User: A methionine lies exposed on a helix of my target, a DUF3168 domain-containing protein from Limosilactobacillus, with isoleucines beside it and polar residues around the rim. An 87-residue minibinder is modelled over that patch.

Target: MPPSVALYSAIVKAINSIGVDTYSASQDIEGMSLPICRVQLLTSSSTNQFSNARQYEHTFQLDVVTAQDGLEQGLIIAYMIMRQLRQITVEGYLAQINGEPSMSSMVDSSTNRILNRQIIRVNYDIIEDTAF

Starting binder: MTPLEMALSIIEYLRRKGGDLRAVAEMRRMAHGIKTDDDVLALINLMVKTATILHGEGKLTDREWSEAKKRVANFMYAVVKEVERDN

A model of the two together, with the target as the first chain:
Amino acid sequence: MPPSVALYSAIVKAINSIGVDTYSASQDIEGMSLPICRVQLLTSSSTNQFSNARQYEHTFQLDVVTAQDGLEQGLIIAYMIMRQLRQITVEGYLAQINGEPSMSSMVDSSTNRILNRQIIRVNYDIIEDTAF
Amino acid sequence: MTPLEMALSIIEYLRRKGGDLRAVAEMRRMAHGIKTDDDVLALINLMVKTATILHGEGKLTDREWSEAKKRVANFMYAVVKEVERDN
């Protein structure tokens, strides 16, 4: 399993474990019951390999979306997501959060609904563990 | 309804639906011992896991599973606010 796919799956599973329905960023959220979380891989890069290990750096964006009157709800969900993100393990890889997750909050009034959106960005270092 | 009462109500619902008895006992212990937001997170994770297993076994309908997750989320909102106040 590619490291980006494994990490994406682990993130989705971790957020679902909080009880928030999680979708890819490409899915249309119109008509969905809020709150939801959307997950997107922003960047994936590899570093120079050392002898027996490949190291990758992945940046993900998570959007917590709540209804107009759900700002506090969204802030609480985002807070708990950020705590959960620090606990993620990925079977078959050494995965570690790189730095602190960041969060920003905005009001999304682009269409027929006013929505609250918390945008979380998190970076992971992931190493395919190969023995000597 | 207090956050503790909310948690115990959710746990009893999961027990009645056939939830794993060891998980039920652990969830009850966790509910009475909440001191930090990490304690809240651990309890929530076990509640959702239990509900998801029941759903996969056909013991919860899609609607019941969705409603259980909403109840857990409402518990999370209530208890996080209470833990914050008691700092």

How do they meet?

Reply: The binder lays its third and fourth helices across that methionine, target Met80, and its neighbours Ile18, Ile76 and Ile77. All structures and binding outcomes here are predictions about the interface, unsupported by experiment. The starting binder is the current lead.

User: What happens with Val48Tyr and Lys69Ser together? Binder Val48 touches target Ser17, while Lys69 lies against target Gly19 and forms a salt bridge with Asp21.

Reply: Predicted binding is much weaker, and no reliable bound arrangement emerges. Tyrosine may crowd the surface, and serine is probably too short to reach Asp21, but their effects cannot be separated.

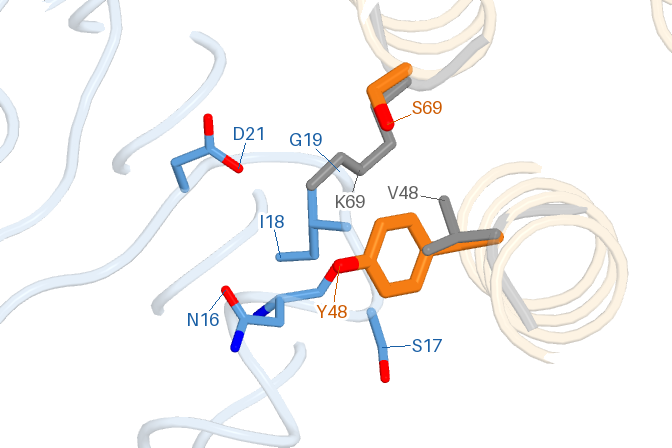
Val48Tyr and Lys69Ser overlaid on the lead's pose near target Ser17, Gly19 and Asp21, with old side chains gray, new ones orange and target residues blue. Each close-up shows one of several predicted models, with close polar atoms joined by dashes; the text goes by what most predictions agree on, which may be fewer bonds.

User: Binder Asp38, on helix 3, forms a salt bridge with target Arg83. What about Asp38Glu?

Reply: Predicted affinity is lower, and the binder's placement becomes uncertain. The charge is the same, so the extra methylene may put the carboxylate at an awkward distance from the arginine.

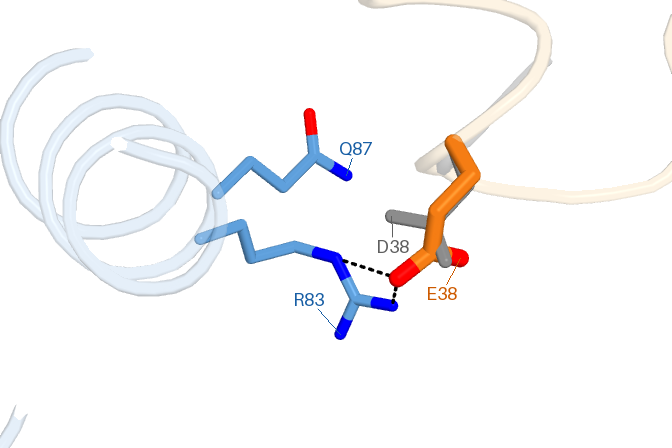
Asp38Glu beside target Arg83 and Gln87.

User: And Asn45Met? This helix 3 asparagine hydrogen-bonds to target Gln84.

Reply: The design is predicted to bind far more weakly, with no dependable complex to inspect. Methionine gives up the amide's hydrogen bond, and its long, flexible chain may fit too poorly to compensate.

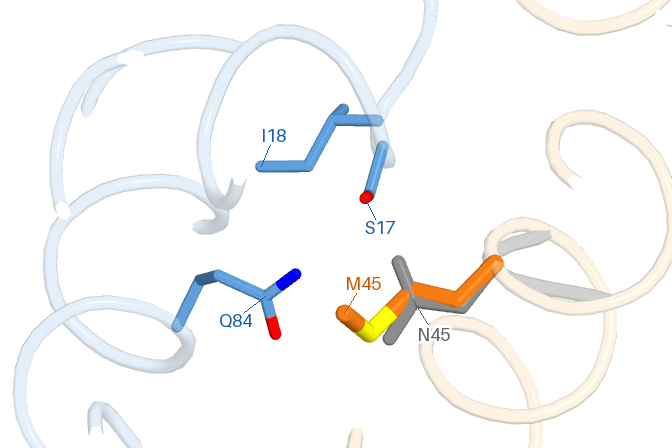
Asn45Met overlaid on the lead's pose near target Ser17, Ile18 and Gln84.

User: Binder Asp37 hydrogen-bonds to target Tyr79 and rests against both it and Arg83. How does Asp37Lys fare?

Reply: Predicted binding is greatly reduced, and the docking is unresolved. A likely reason is that reversing the charge puts a positive group beside the positive Arg83, while also removing the acceptor for Tyr79's hydroxyl.

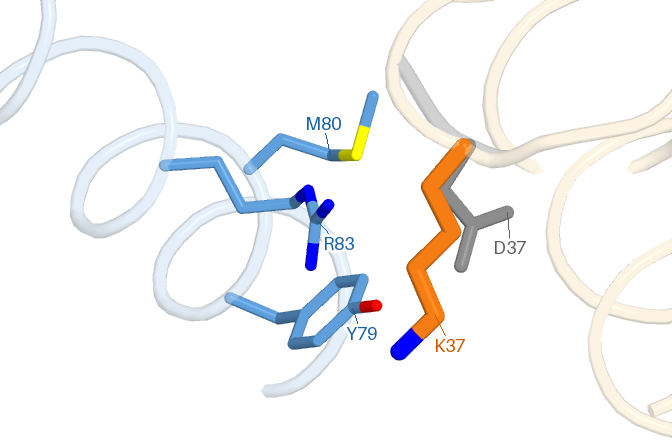
Asp37Lys overlaid on the lead's pose near target Tyr79, Met80 and Arg83.

User: What about Val72Trp with Tyr77Phe, on helix 4? Binder Val72 only grazes target Ile18. Tyr77 hydrogen-bonds to target Gln73 and touches Ile76 and Ile77.

Reply: Predicted binding is weaker, without a trustworthy structure. Tryptophan may be too bulky for the valine's space, and phenylalanine lacks the hydroxyl, but this pair does not show which change matters.

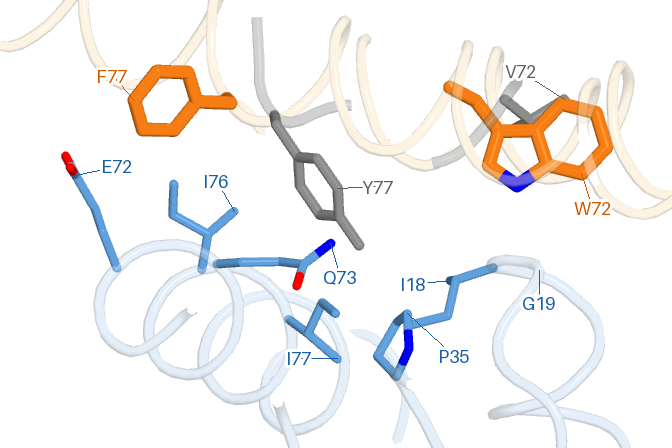
Val72Trp and Tyr77Phe with target Ile18, Gln73, Ile76 and Ile77.

User: Binder Met76 reaches from helix 4 to target Ile18, Ile77 and Met80. What does Met76Val do?

Reply: Predicted affinity is much lower, and the binder has no settled position. The short, branched valine probably cannot reach across this hydrophobic patch, leaving a gap in the middle of the interface.

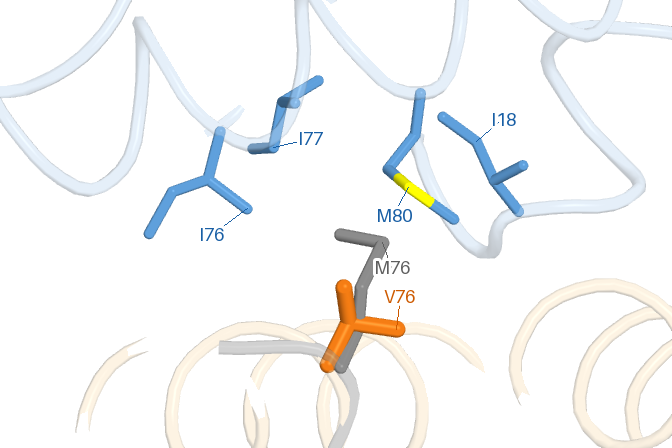
Met76Val facing target Ile18, Ile77 and Met80.

User: Suppose Asn45Ile replaces the binder's hydrogen-bond partner for target Gln84?

Reply: That design is predicted to bind much more weakly, and its contacts cannot be read reliably. Isoleucine's side chain cannot hydrogen-bond, and its branch next to the backbone may fit badly here.

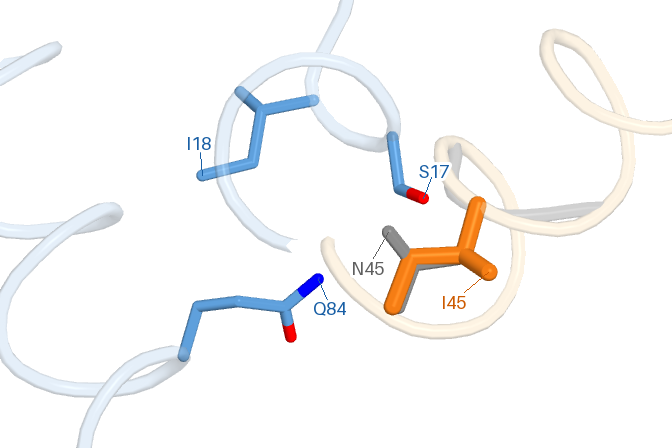
Asn45Ile overlaid on the lead's pose beside target Ser17, Ile18 and Gln84.

User: Binder Ala73, on helix 4, makes no consistent contact with the target. What about Ala73Ile?

Reply: Predicted binding is much stronger. Ile73 reaches target loop residues Gly19, Val20 and Pro35, and binder Tyr77 gains contact with target Glu72, including a hydrogen bond. The larger hydrophobic side chain seems to fill a space that alanine leaves empty. This design becomes the current lead.

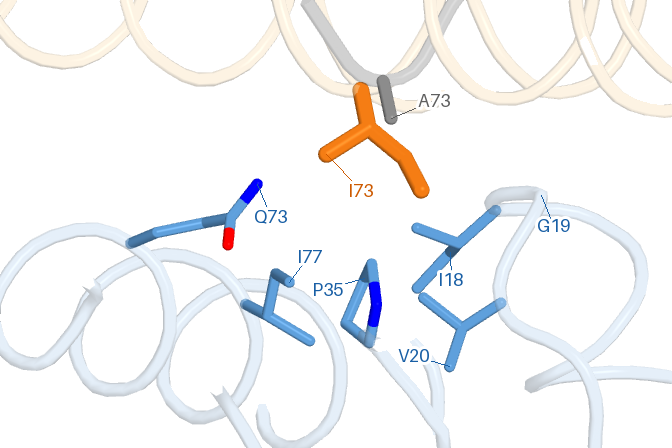
Ala73Ile among target Gly19, Val20, Pro35 and Ile77.

User: How about adding Ile44Val and Val79Ala? Binder Ile44, on helix 3, touches target Ile18, while Val79, on helix 4, has no lasting target contact.

Reply: Predicted binding is improved. Val44 still meets Ile18, Ala79 stays off the target, and binder Ile73 now also touches target Ile77. Smaller side chains may let the helices settle more closely, though neither mutation can be credited alone. Both join Ala73Ile in the current lead.

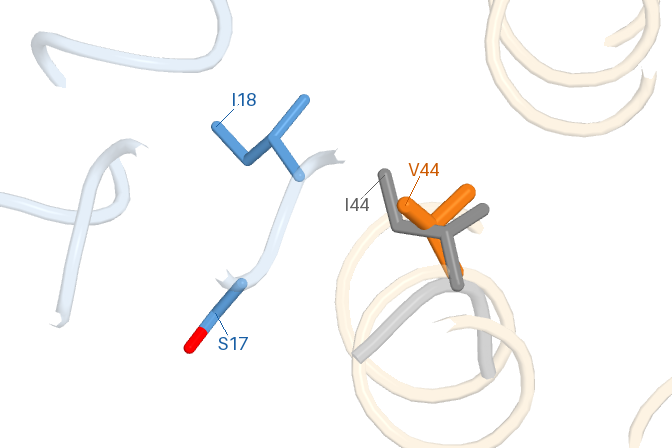
Ile44Val next to target Ser17 and Ile18.

User: And Asp37Met with Ile73Tyr? Binder Asp37 contacts target Tyr79 and Arg83, and binder Ile73 sits against target Gly19, Val20 and Ile77.

Reply: Predicted affinity is lower. Met37 keeps both neighbours but loses the hydrogen bond to Tyr79. Tyr73 leaves the loop and lies against target Gln73 and Ile77. Binder Lys70 also loses a hydrogen bond to target Ser33, and binder Met76 and Tyr77 part from target Ile77 and Gln73, respectively. The ring may be too large for the space, although either mutation could be responsible.

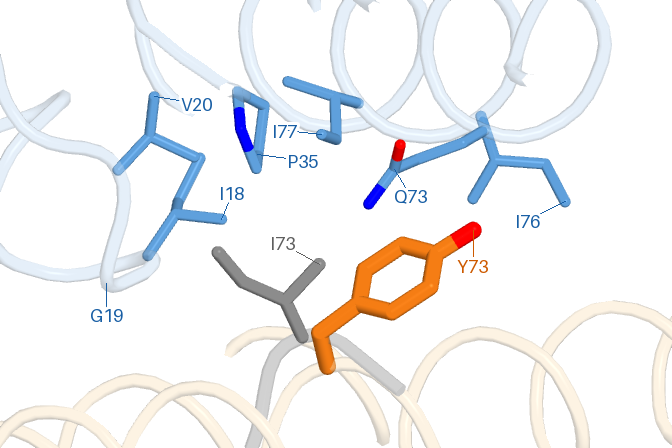
Ile73Tyr with target Gly19, Val20, Gln73 and Ile77.

User: What does Asn45Ile do in the current lead, where binder Asn45 still hydrogen-bonds to target Gln84?

Reply: Once more, predicted binding is far weaker and no credible complex forms. The changes elsewhere apparently do not make this position any more accommodating to isoleucine.

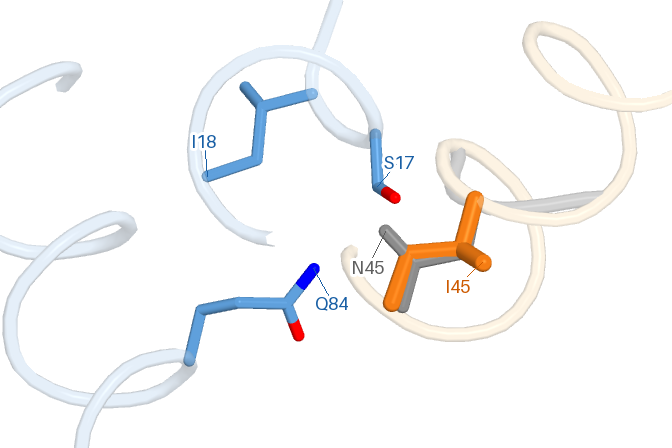
Asn45Ile overlaid on the current lead's pose near target Ser17, Ile18 and Gln84.

User: And Asn45His, at that same contact with target Gln84?

Reply: Predicted binding is sharply reduced. Histidine keeps a hydrogen bond to Gln84 and adds one to target Ser17, while binder Ile73 and Asn74 gain contacts with target Gln73. However, binder Leu41 loses target Ile18 and Arg83, and binder Lys81 sits less closely against target Glu72. The ring may shift the binder, trading useful packing for polar contacts, but the contacts do not fully explain so large a drop.

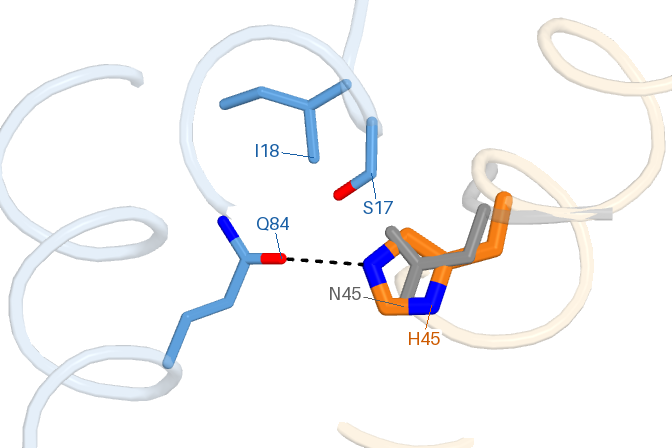
Asn45His beside target Ser17, Ile18 and Gln84.

User: What about Asp38Leu with Leu41Phe? Binder Asp38 pairs with target Arg83, and binder Leu41 nestles among target Ile18, Met80, Arg83 and Gln84.

Reply: This design is predicted to bind far more weakly, with its position left in doubt. Leucine cannot form the salt bridge, and phenylalanine may overfill an enclosed spot. The share due to each is unknown.

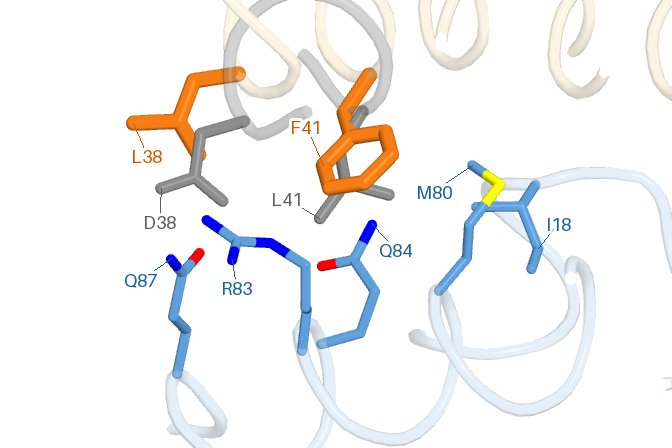
Asp38Leu and Leu41Phe with target Ile18, Met80, Arg83 and Gln84.

User: What if Leu41Pro alone replaces that leucine between target Ile18, Met80, Arg83 and Gln84?

Reply: Predicted affinity is much lower. Proline retains only Met80. Binder Asp37 loses contact with target Arg83, and binder Val80 with target Met80, although new contacts appear at target Ser17 and Gln73. Proline covers less surface and lacks a backbone amide hydrogen, so it probably disturbs helix 3 as well.

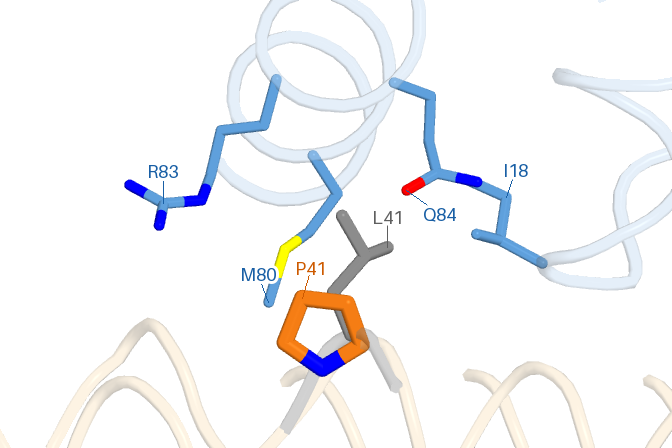
Leu41Pro facing target Ile18, Met80, Arg83 and Gln84.

User: Binder Lys81, late in helix 4, forms a salt bridge with target Glu72 and touches Ile76. How does Lys81Ser do?

Reply: Predicted binding is essentially unchanged. Serine makes no persistent target contact, and target Gln73 now touches binder Ile73 instead of Tyr77. A salt bridge at the edge may add little because water competes for both charges. The current lead keeps Lys81.

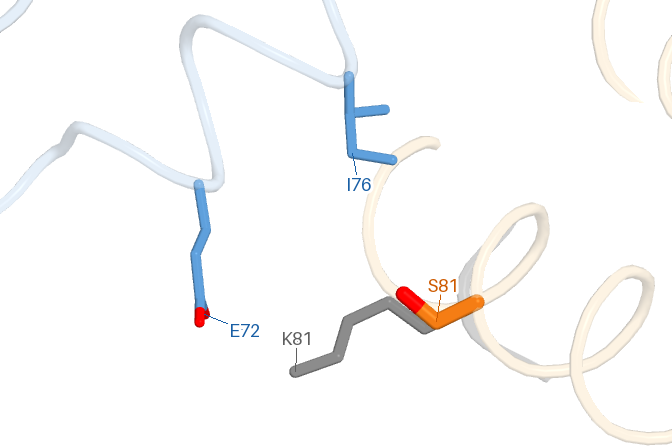
Lys81Ser near target Glu72 and Ile76.

User: And Tyr77Val? In the current lead, binder Tyr77 hydrogen-bonds to target Glu72 and lies along Gln73 and Ile76.

Reply: The design is predicted to bind more tightly. Valine gives up Glu72 but keeps Gln73 and Ile76, and binder Ile73 gains contact with target Gln73. A compact hydrophobic group may supply the useful packing while letting its neighbour approach. Tyr77Val is carried into the current lead.

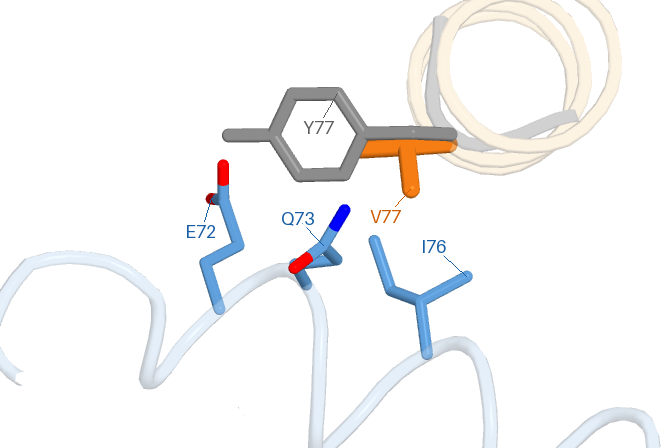
Tyr77Val with target Glu72, Gln73 and Ile76.

User: What about Lys81Leu, where the binder's lysine still pairs with target Glu72 and touches Ile76?

Reply: Predicted affinity stays about the same. Leucine touches only Glu72 and has no charge, again suggesting that this salt bridge is dispensable. The mutation is not carried forward.

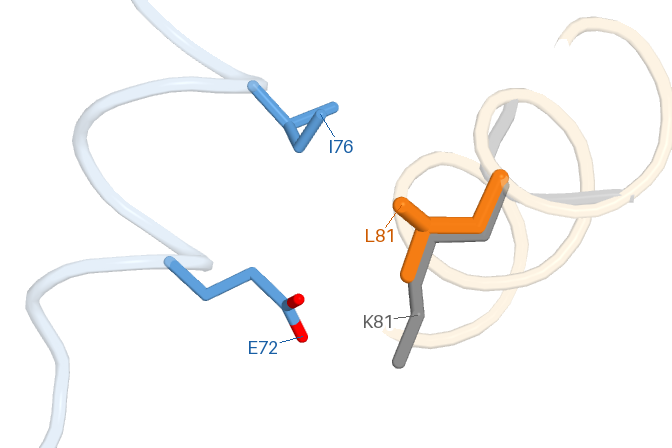
Lys81Leu beside target Glu72 and Ile76.

User: How does Asn45Leu fare in place of the binder asparagine bonded to target Gln84?

Reply: Predicted binding is roughly unchanged, and the current lead keeps Asn45. Leucine rests against target Ser17 and Gln84, while binder Leu41 loses target Ile18, and both Leu41 and Asp37 lose target Arg83. The hydrogen bond therefore seems replaceable. Leucine branches at the same carbon as asparagine, unlike isoleucine or methionine, so shape may matter most. Histidine causes the same losses at Leu41, so those alone cannot explain its result.

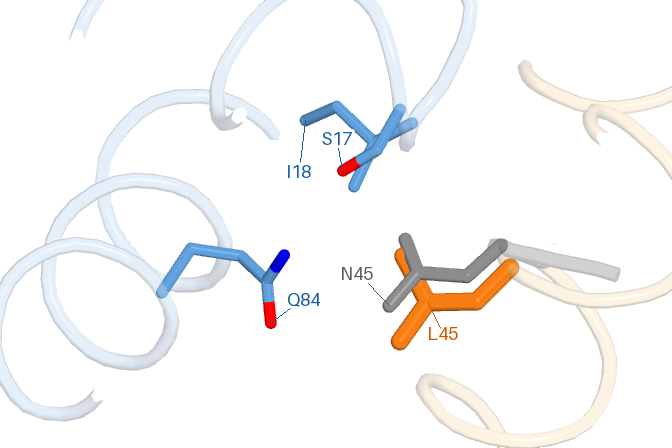
Asn45Leu near target Ser17, Ile18 and Gln84.

User: Binder Val77 touches target Gln73 and Ile76. What does Val77Asn do?

Reply: Predicted binding is much weaker, and the model cannot place the binder with any certainty. A polar amide is probably costly to bury against Ile76, and asparagine is also a poor helix former.

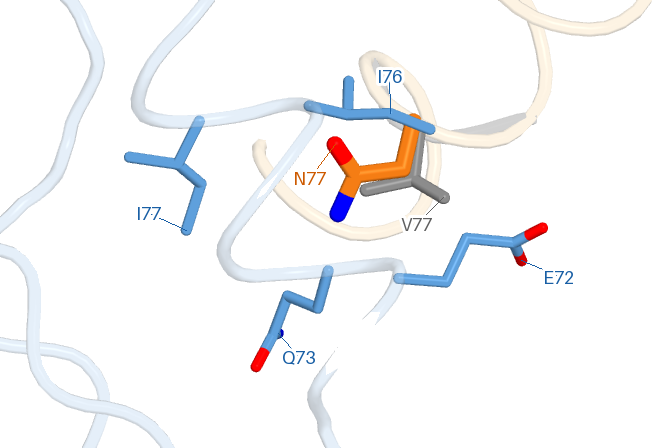
Val77Asn overlaid on the lead's pose near target Glu72, Gln73 and Ile76.

User: Which design comes out best overall?

Reply: It is the current lead, carrying Ile44Val, Ala73Ile, Tyr77Val and Val79Ala. Its predicted binding is far stronger than the starting binder's, and its interface is modelled with confidence.

Final binder: MTPLEMALSIIEYLRRKGGDLRAVAEMRRMAHGIKTDDDVLALVNLMVKTATILHGEGKLTDREWSEAKKRVINFMVAAVKEVERDN

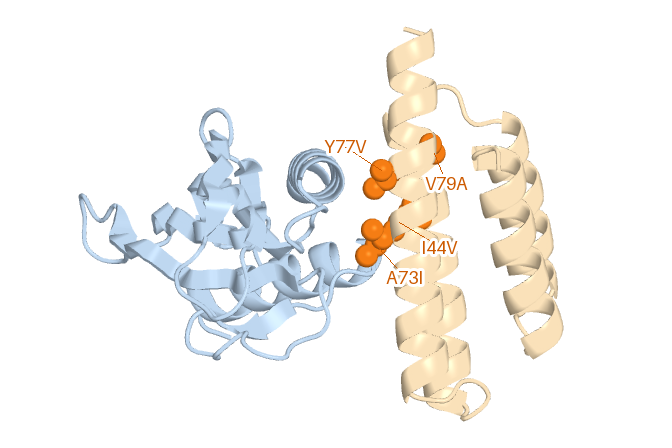
The whole final complex, with the target pale blue, the binder pale orange and the side chains that differ from the start as orange spheres.

User: So what does this target want from a binder?

Reply: The predictions favor a closely fitted hydrophobic centre. Binder Leu41 and Met76 cover target Ile18 and Met80, supported by valines at 40, 44, 48 and 80. Isoleucine at binder position 73 extends that cover to target Gly19, Val20 and Pro35 and gives the largest predicted gain. Position 77 does best with a compact nonpolar side chain against target Ile76.

At the rim, they favor binder aspartates at 37 and 38, facing target Tyr79 and Arg83, and asparagine or the similarly shaped leucine at 45, facing target Gln84. Binder position 81 tolerates losing its charge.

In the binder, they disfavor lysine at 37, a longer acid at 38, proline at 41, methionine, isoleucine or histidine at 45, a short valine at 76 and a polar amide at 77. Aromatic rings at 41, 48, 72 and 73 also accompany weaker predicted binding, though each appears only alongside another mutation.